# Side-chain swaps in a nanobody against a Verrucomicrobiota lipoprotein

The target is a lipoprotein from Verrucomicrobiota, or possibly one domain of it: MAKSRSAYILLSMLFLLGACMENEKPVTLGMSLIDKKISMTKSKVNELNVEVYLISEEEATGELLAKAMDINSLEIGRAKQALTLGKDEAKLITFTFDTNVEMDLVTKFVIDFRKE

The starting nanobody, numbered sequentially along its chain, is: QVQLQESGGGLVQPGGSLRLSCAASGLTDSIFPIGWFRQAPGKEREFVAMIFWEAGITDYADSVKGRFTISRDNGKNTVYLQMDSLKPEDTAVYYCAAAFPGPPYFKRPESYDSWGQGTQVTVSS

In silico complex, binder last:
Amino acid sequence: MAKSRSAYILLSMLFLLGACMENEKPVTLGMSLIDKKISMTKSKVNELNVEVYLISEEEATGELLAKAMDINSLEIGRAKQALTLGKDEAKLITFTFDTNVEMDLVTKFVIDFRKE
Amino acid sequence: QVQLQESGGGLVQPGGSLRLSCAASGLTDSIFPIGWFRQAPGKEREFVAMIFWEAGITDYADSVKGRFTISRDNGKNTVYLQMDSLKPEDTAVYYCAAAFPGPPYFKRPESYDSWGQGTQVTVSS
Repeated sequence: MAKSRSAYILLSMLFLLGACMENEKPVTLGMSLIDKKISMTKSKVNELNVEVYLISEEEATGELLAKAMDINSLEIGRAKQALTLGKDEAKLITFTFDTNVEMDLVTKFVIDFRKE
Repeated sequence: QVQLQESGGGLVQPGGSLRLSCAASGLTDSIFPIGWFRQAPGKEREFVAMIFWEAGITDYADSVKGRFTISRDNGKNTVYLQMDSLKPEDTAVYYCAAAFPGPPYFKRPESYDSWGQGTQVTVSS
């Protein structure tokens, strides 16, 4: 009868530790962006939305591709955004993934620059 | 609601060094970059260096590149500007400033919402 209070406290503590120890899903720039001298100053992942603040040392125009990757580094979703940055321009870019992407399976996001 | 307090200015001979500090307080979790700007008499305020608070990415004006280093103290809300190989042309009031996300260009003073009161740096024989 009294075991439930200790279990609730332990489960509550374990849940908090799990939430605190759960890393936010990392967002990284692929080499194609780094080669264009584009840096990411901030990112935020909120459900289907991945927001990145990009800043460029040089003018850059093209297409960004955000890839949602699973634990085996398999791409299980993607989102595209056009990119136009002037020299020294900082811009917020938001990628919204399709609702059919299993975000619970996603462990990381990689953003690349597509020329084609 | 970010307050900035500069320190470390002074009089130094050409070729000397100074280290400026910018202590930030208040809602510092909202800071996007901290920048250093300078203003000589009769001139416009000009960009010197900036550091993006979270990412640690830095940038410099061409005129100070290789001589000045901007850095952030880990665990403190303090930004430093190490100024080496100082020249008379570096004489100015130096201001630190903080900005939030939104503006497209952070080498512009207009993008910064909070400013310190400035510290005088004088490079003279």

All structures and binding changes described here are computed predictions, not measurements.

1. The first candidate gives the binder lysine in place of Ala55, which rests against the target's Thr41 from CDR2, and valine in place of Pro103, which grazes the target's Ala90 from CDR3. Relative to the start, the pair is predicted to be highly detrimental to binding. No reliable pose emerges, and neither swap can be singled out.

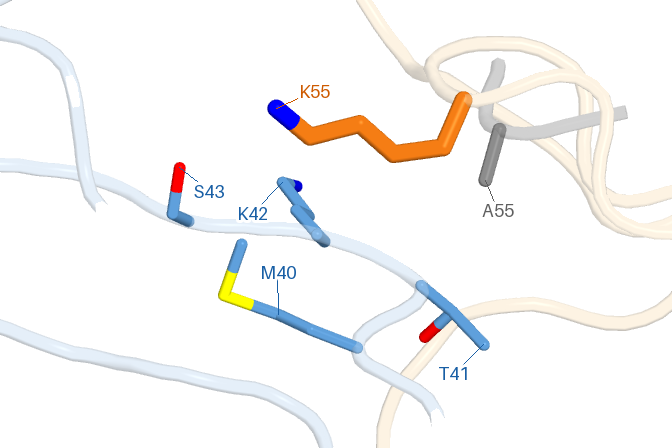
Lysine (orange) in place of the binder's Ala55 (gray), with target residues Met40 to Ser43 (blue). Only one of the repeated predictions is pictured each time, with dashes for its possible hydrogen bonds; some don't hold up in repeat predictions, and the text doesn't count them.

2. Valine in place of Pro103 comes alone, replacing the ring that brushes the target's Ala90. With this swap, the complex is expected to be much less stable. The binder cannot be placed with confidence; losing proline's backbone constraint may alter the loop's shape.

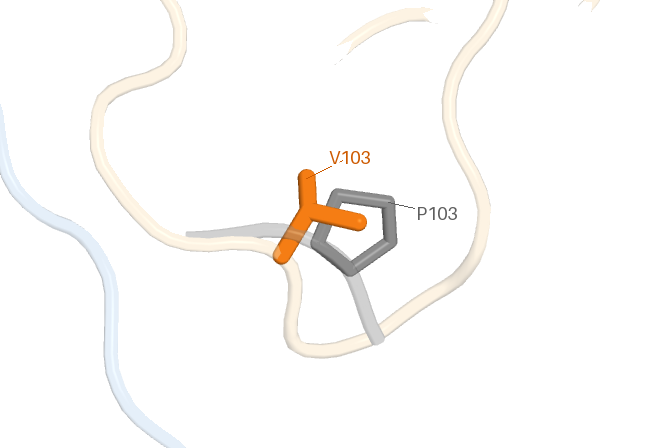
Valine in place of the binder's Pro103, with no target residue close enough to draw.

3. The binder takes aspartate in place of Glu54, a CDR2 residue salt-bridged to the target's Lys42, and glycine in place of Pro104, whose backbone hydrogen-bonds to that of the target's Ala90. These swaps leave it a far weaker binder in the prediction. Its position is uncertain, and the shorter acid, the looser loop or both could be responsible.

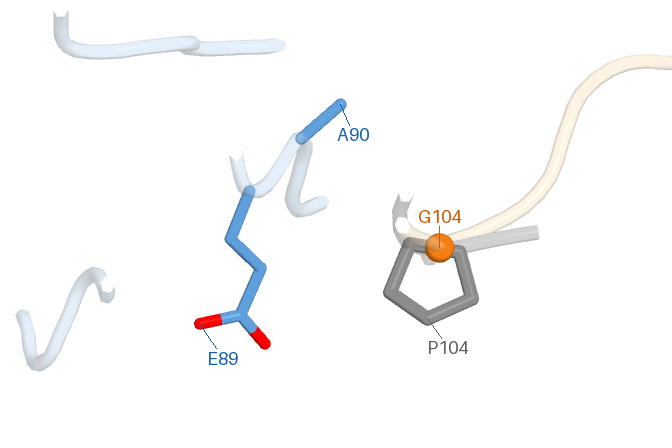
Glycine in place of the binder's Pro104, with the target's Glu89 and Ala90.

4. Lysine in place of Ala55 is the only swap, replacing the methyl group against the target's Thr41. The computed result points to a large loss in affinity. No dependable pose results, so this version of the binder may struggle to accommodate a long, charged side chain there.

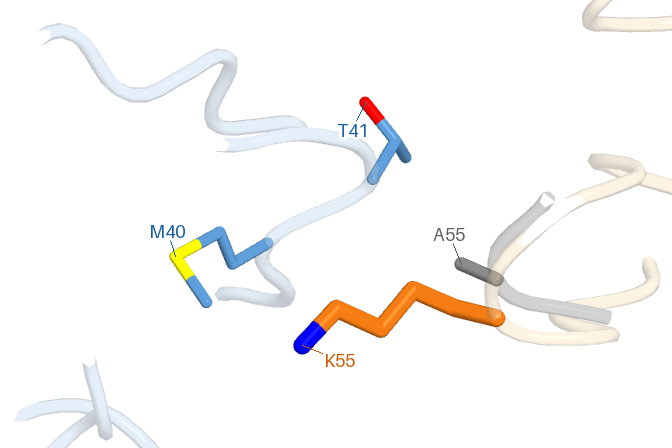
Lysine in place of the binder's Ala55, laid onto the earlier pose beside the target's Met40 and Thr41.

5. CDR3 receives alanine in place of Pro103, which skims the target's Ala90, and arginine in place of Tyr105, which lies against the target's Asp88 and Glu89. The predicted verdict is a severely impaired binder. Although arginine might seem suited to those acids, no clear pose forms, and the start remains the working design.

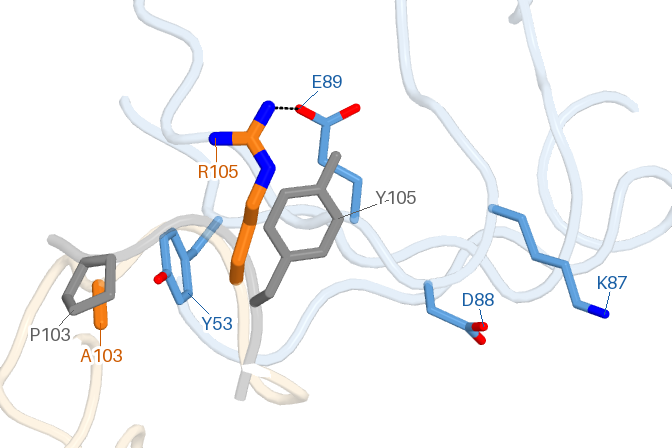
Arginine and alanine in place of the binder's Tyr105 and Pro103, with the target's Tyr53, Lys87, Asp88 and Glu89.

6. This candidate combines lysine in place of Ala55, valine in place of Pro103 and glycine in place of Pro104, replacing residues that meet the target's Thr41 and Ala90. The combination is predicted to benefit binding and becomes the working design. Lys55 lies against the target's Met40 and Thr41, Val103 covers its Ala90, Lys91 and Leu92, and Gly104 keeps the backbone bond. The binder's Glu54 adds packing against the target's Lys42 and a hydrogen bond to its Ser43 backbone, while Ile57 reaches the target's Ser39. Only glycine separates this candidate from the first, suggesting that its flexibility lets two otherwise harmful swaps fit.

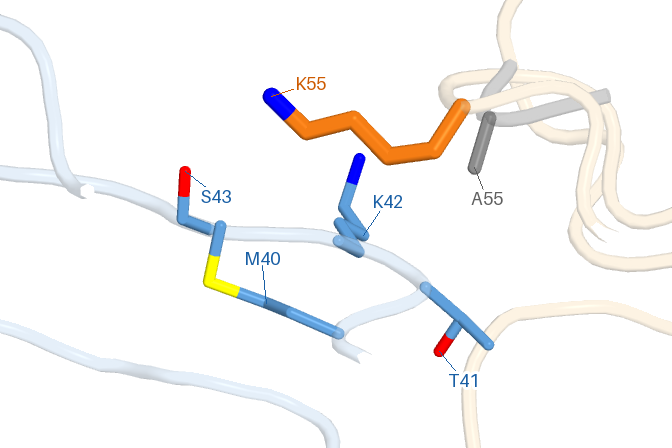
Lysine in place of the binder's Ala55, with the target's Met40, Thr41, Lys42 and Ser43.

7. The binder takes proline in place of Val103, which spans the target's Ala90 to Leu92, and serine in place of Gly104, the backbone partner of that same Ala90. With these swaps, the modelled complex is far less stable and has no settled pose. Both restrict the backbone, which may keep the loop from lying along the target strand.

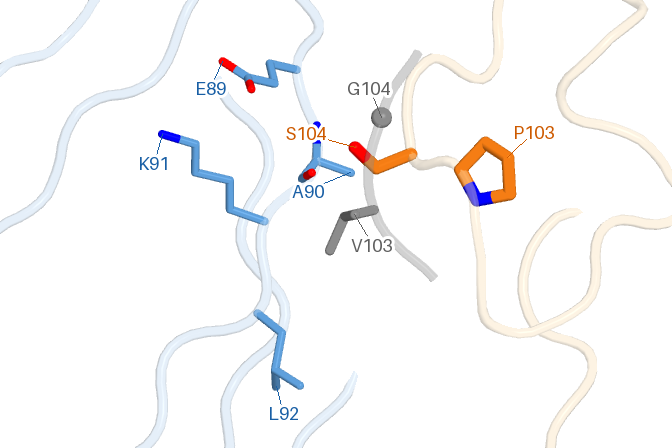
Serine and proline in place of the binder's Gly104 and Val103, laid onto the earlier pose beside target residues Glu89 to Leu92.

8. Aspartate in place of Phe32 removes a CDR1 ring from the target's Thr41, Lys42 and Tyr53, while alanine in place of Tyr105 removes another from its Asp88 and Glu89. The swaps are predicted to leave a much weaker binder. No credible pose remains, plausibly because aromatic packing is lost at two sites.

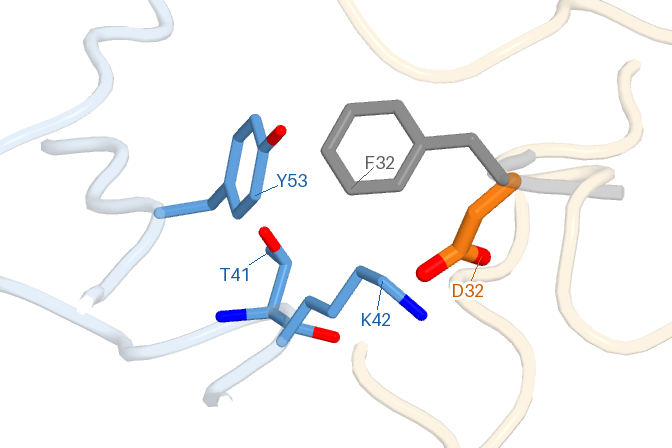
Aspartate in place of the binder's Phe32, laid onto the earlier pose beside the target's Thr41, Lys42 and Tyr53.

9. Glutamine in place of Val103 changes the side chain covering the target's Ala90, Lys91 and Leu92. The prediction reads as a gain in affinity, and the swap is carried forward. Gln103 gives up the Ala90 contact, keeps the other two and hydrogen-bonds to the target's Leu92 backbone. Its amide probably helps by satisfying an exposed polar group on the strand.

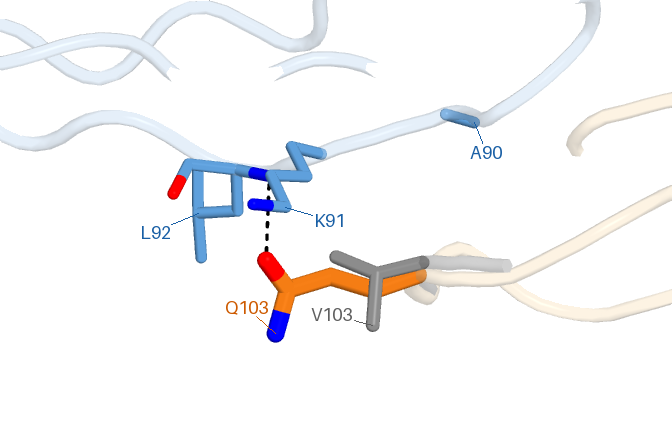
Glutamine in place of the binder's Val103, with the old binder laid onto the new pose beside target residues Ala90 to Leu92.

10. Aspartate in place of Glu54 shortens a side chain that rests on the target's Lys42, forms a salt bridge with it and bonds to the neighbouring Ser43 backbone. The computed verdict is a greatly impaired binder. Asp54 only grazes the target's Thr41 and Lys42. Since the charge is unchanged, reach seems to be what matters.

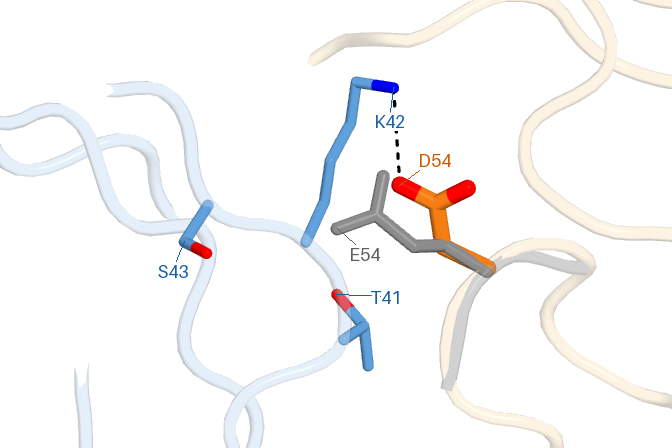
Aspartate in place of the binder's Glu54, with the target's Thr41, Lys42 and Ser43.

11. Threonine in place of Phe52 removes the CDR2 ring seated on the target's Thr41 and Ile55. Relative to the working design, this is expected to be strongly detrimental to binding. The pose becomes uncertain, probably because a small polar residue cannot cover that largely nonpolar patch.

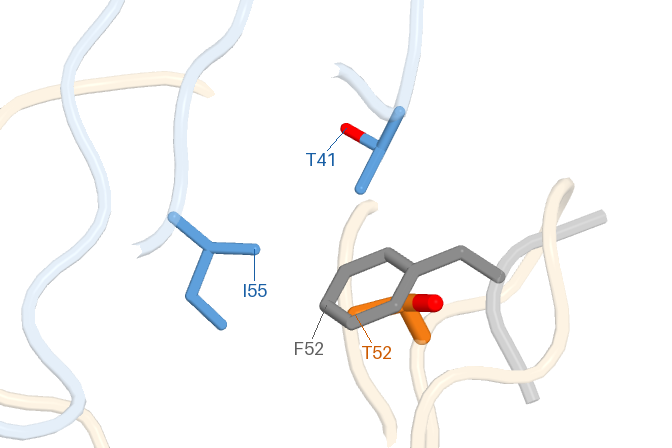
Threonine in place of the binder's Phe52, with the target's Thr41 and Ile55.

12. The binder receives valine in place of Ile57, which contacts the target's Ser39 and Thr41, and glutamate in place of Pro101, which now contacts its Lys42 and Tyr53. With both swaps, the complex is predicted to be more stable, and both are kept. Val57 retains isoleucine's partners, whereas Glu101 has no consistent one. Lys55 gains the target's Lys42 and Gln103 its Tyr53, but Phe32 loses the target's Thr41, and the binder's Glu54 loses its salt bridge and hydrogen bond. These mixed changes do not clearly explain the gain.

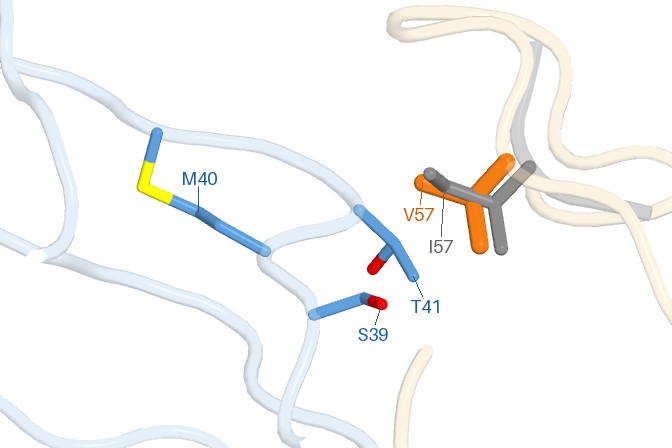
Valine in place of the binder's Ile57, with the target's Ser39, Met40 and Thr41.

13. Leucine in place of Phe32 replaces the ring on the target's Lys42 and Tyr53, and asparagine in place of Asp59 removes a CDR2 negative charge near its Asp88. The pair leaves a weaker binder in the model. Leu32 scarcely reaches the target's Lys42, and Asn59 only brushes its Glu57 and Asp88. Lost ring packing may outweigh any relief of repulsion.

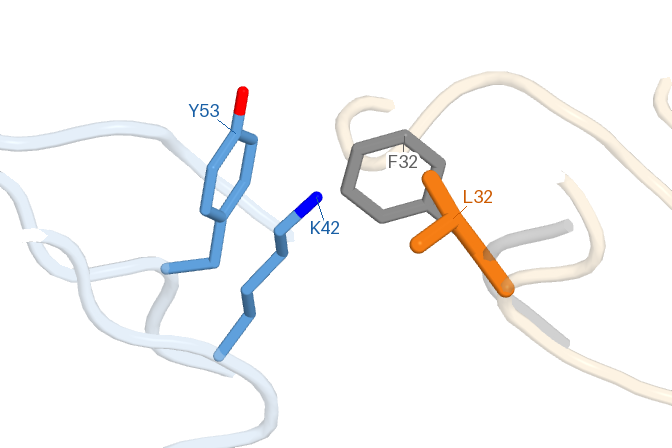
Leucine in place of the binder's Phe32, with the target's Lys42 and Tyr53.

14. Isoleucine in place of Phe52 alters the contact with the target's Thr41 and Ile55, while phenylalanine in place of Tyr105 takes the hydroxyl off the ring beside its Asp88 and Glu89. A large loss in affinity is predicted. Without a trustworthy pose the cause is unclear, though losing the ring at position 52 echoes candidate 11.

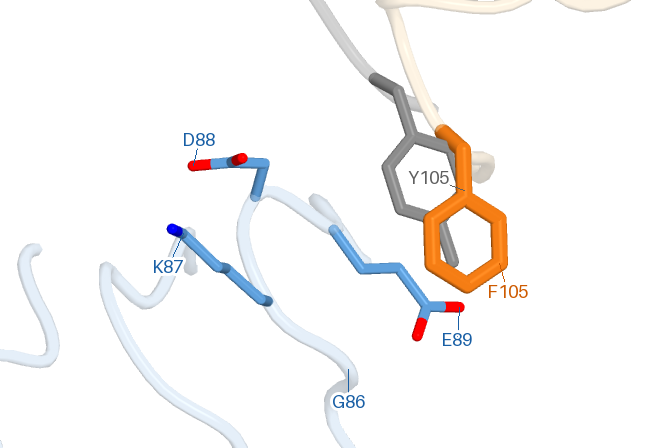
Phenylalanine in place of the binder's Tyr105, with target residues Gly86 to Glu89.

15. The binder takes threonine in place of Val57, which sits on the target's Ser39 and Thr41, and methionine in place of Phe106, which sits on its Ala90. The modelled verdict is a heavily impaired binder. Met106 meets the target's Ile55 and bonds backbone to backbone with its Asp88, but Thr57 makes no lasting contact. Gln103 also loses the target's Tyr53, and Tyr105 its Asp88, suggesting an unfavorable shift of CDR3.

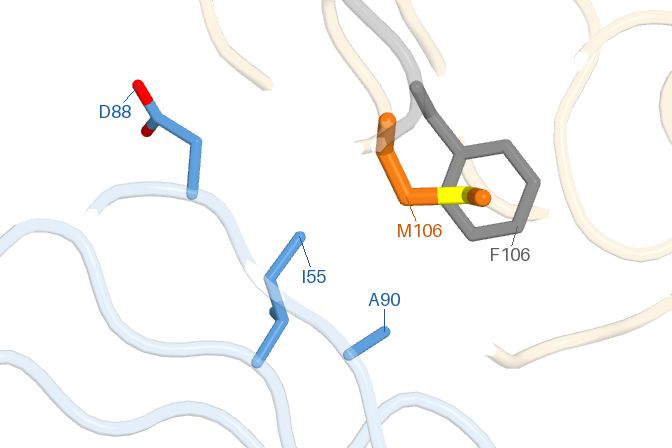
Methionine in place of the binder's Phe106, with the target's Ile55, Asp88 and Ala90.

16. Methionine in place of Phe52 exchanges the ring on the target's Thr41 and Ile55 for a flexible chain. This is predicted to be very detrimental relative to the working design. Met52 keeps the target's Thr41 but loses its Ile55, implying that hydrophobicity without the ring's breadth is insufficient.

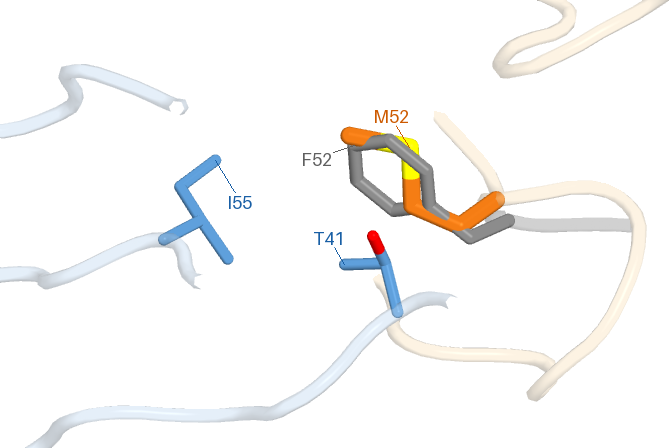
Methionine in place of the binder's Phe52, with the target's Thr41 and Ile55.

The best design overall is candidate 12, which carries Lys55, Val57, Glu101, Gln103 and Gly104 and is predicted to bind far better than the start: QVQLQESGGGLVQPGGSLRLSCAASGLTDSIFPIGWFRQAPGKEREFVAMIFWEKGVTDYADSVKGRFTISRDNGKNTVYLQMDSLKPEDTAVYYCAAAFEGQGYFKRPESYDSWGQGTQVTVSS

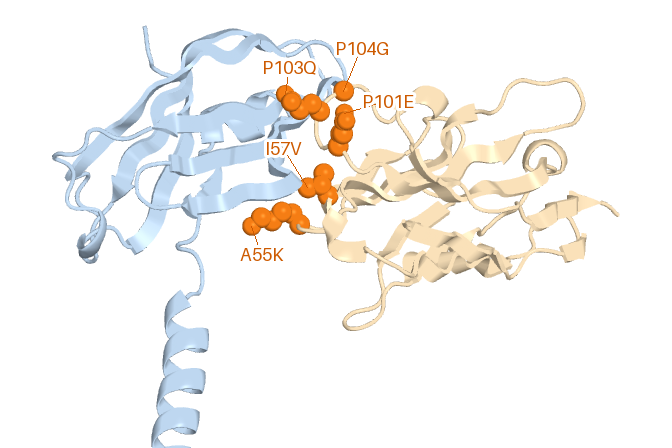
The final complex, with the target pale blue, the binder pale orange and side chains that differ from the start as orange spheres.

The predictions favor a binder that lays aromatic rings across the target's strands. The clearest case is Phe52 on the target's Thr41 and Ile55. The binder's Phe32, Tyr105 and Phe106 also appear worth keeping, although each is changed only alongside another swap. CDR2 is best served by glutamate's reach at position 54, against the target's Lys42, and probably by a nonpolar residue at 57. In CDR3, the predictions favor glutamine at 103 and glycine at 104, bonded to the target's backbone at Leu92 and Ala90. Lysine at binder position 55 is favored only together with the remodelled CDR3. The predictions argue against shortening the binder's Glu54, removing its interface rings or stiffening the remodelled loop again.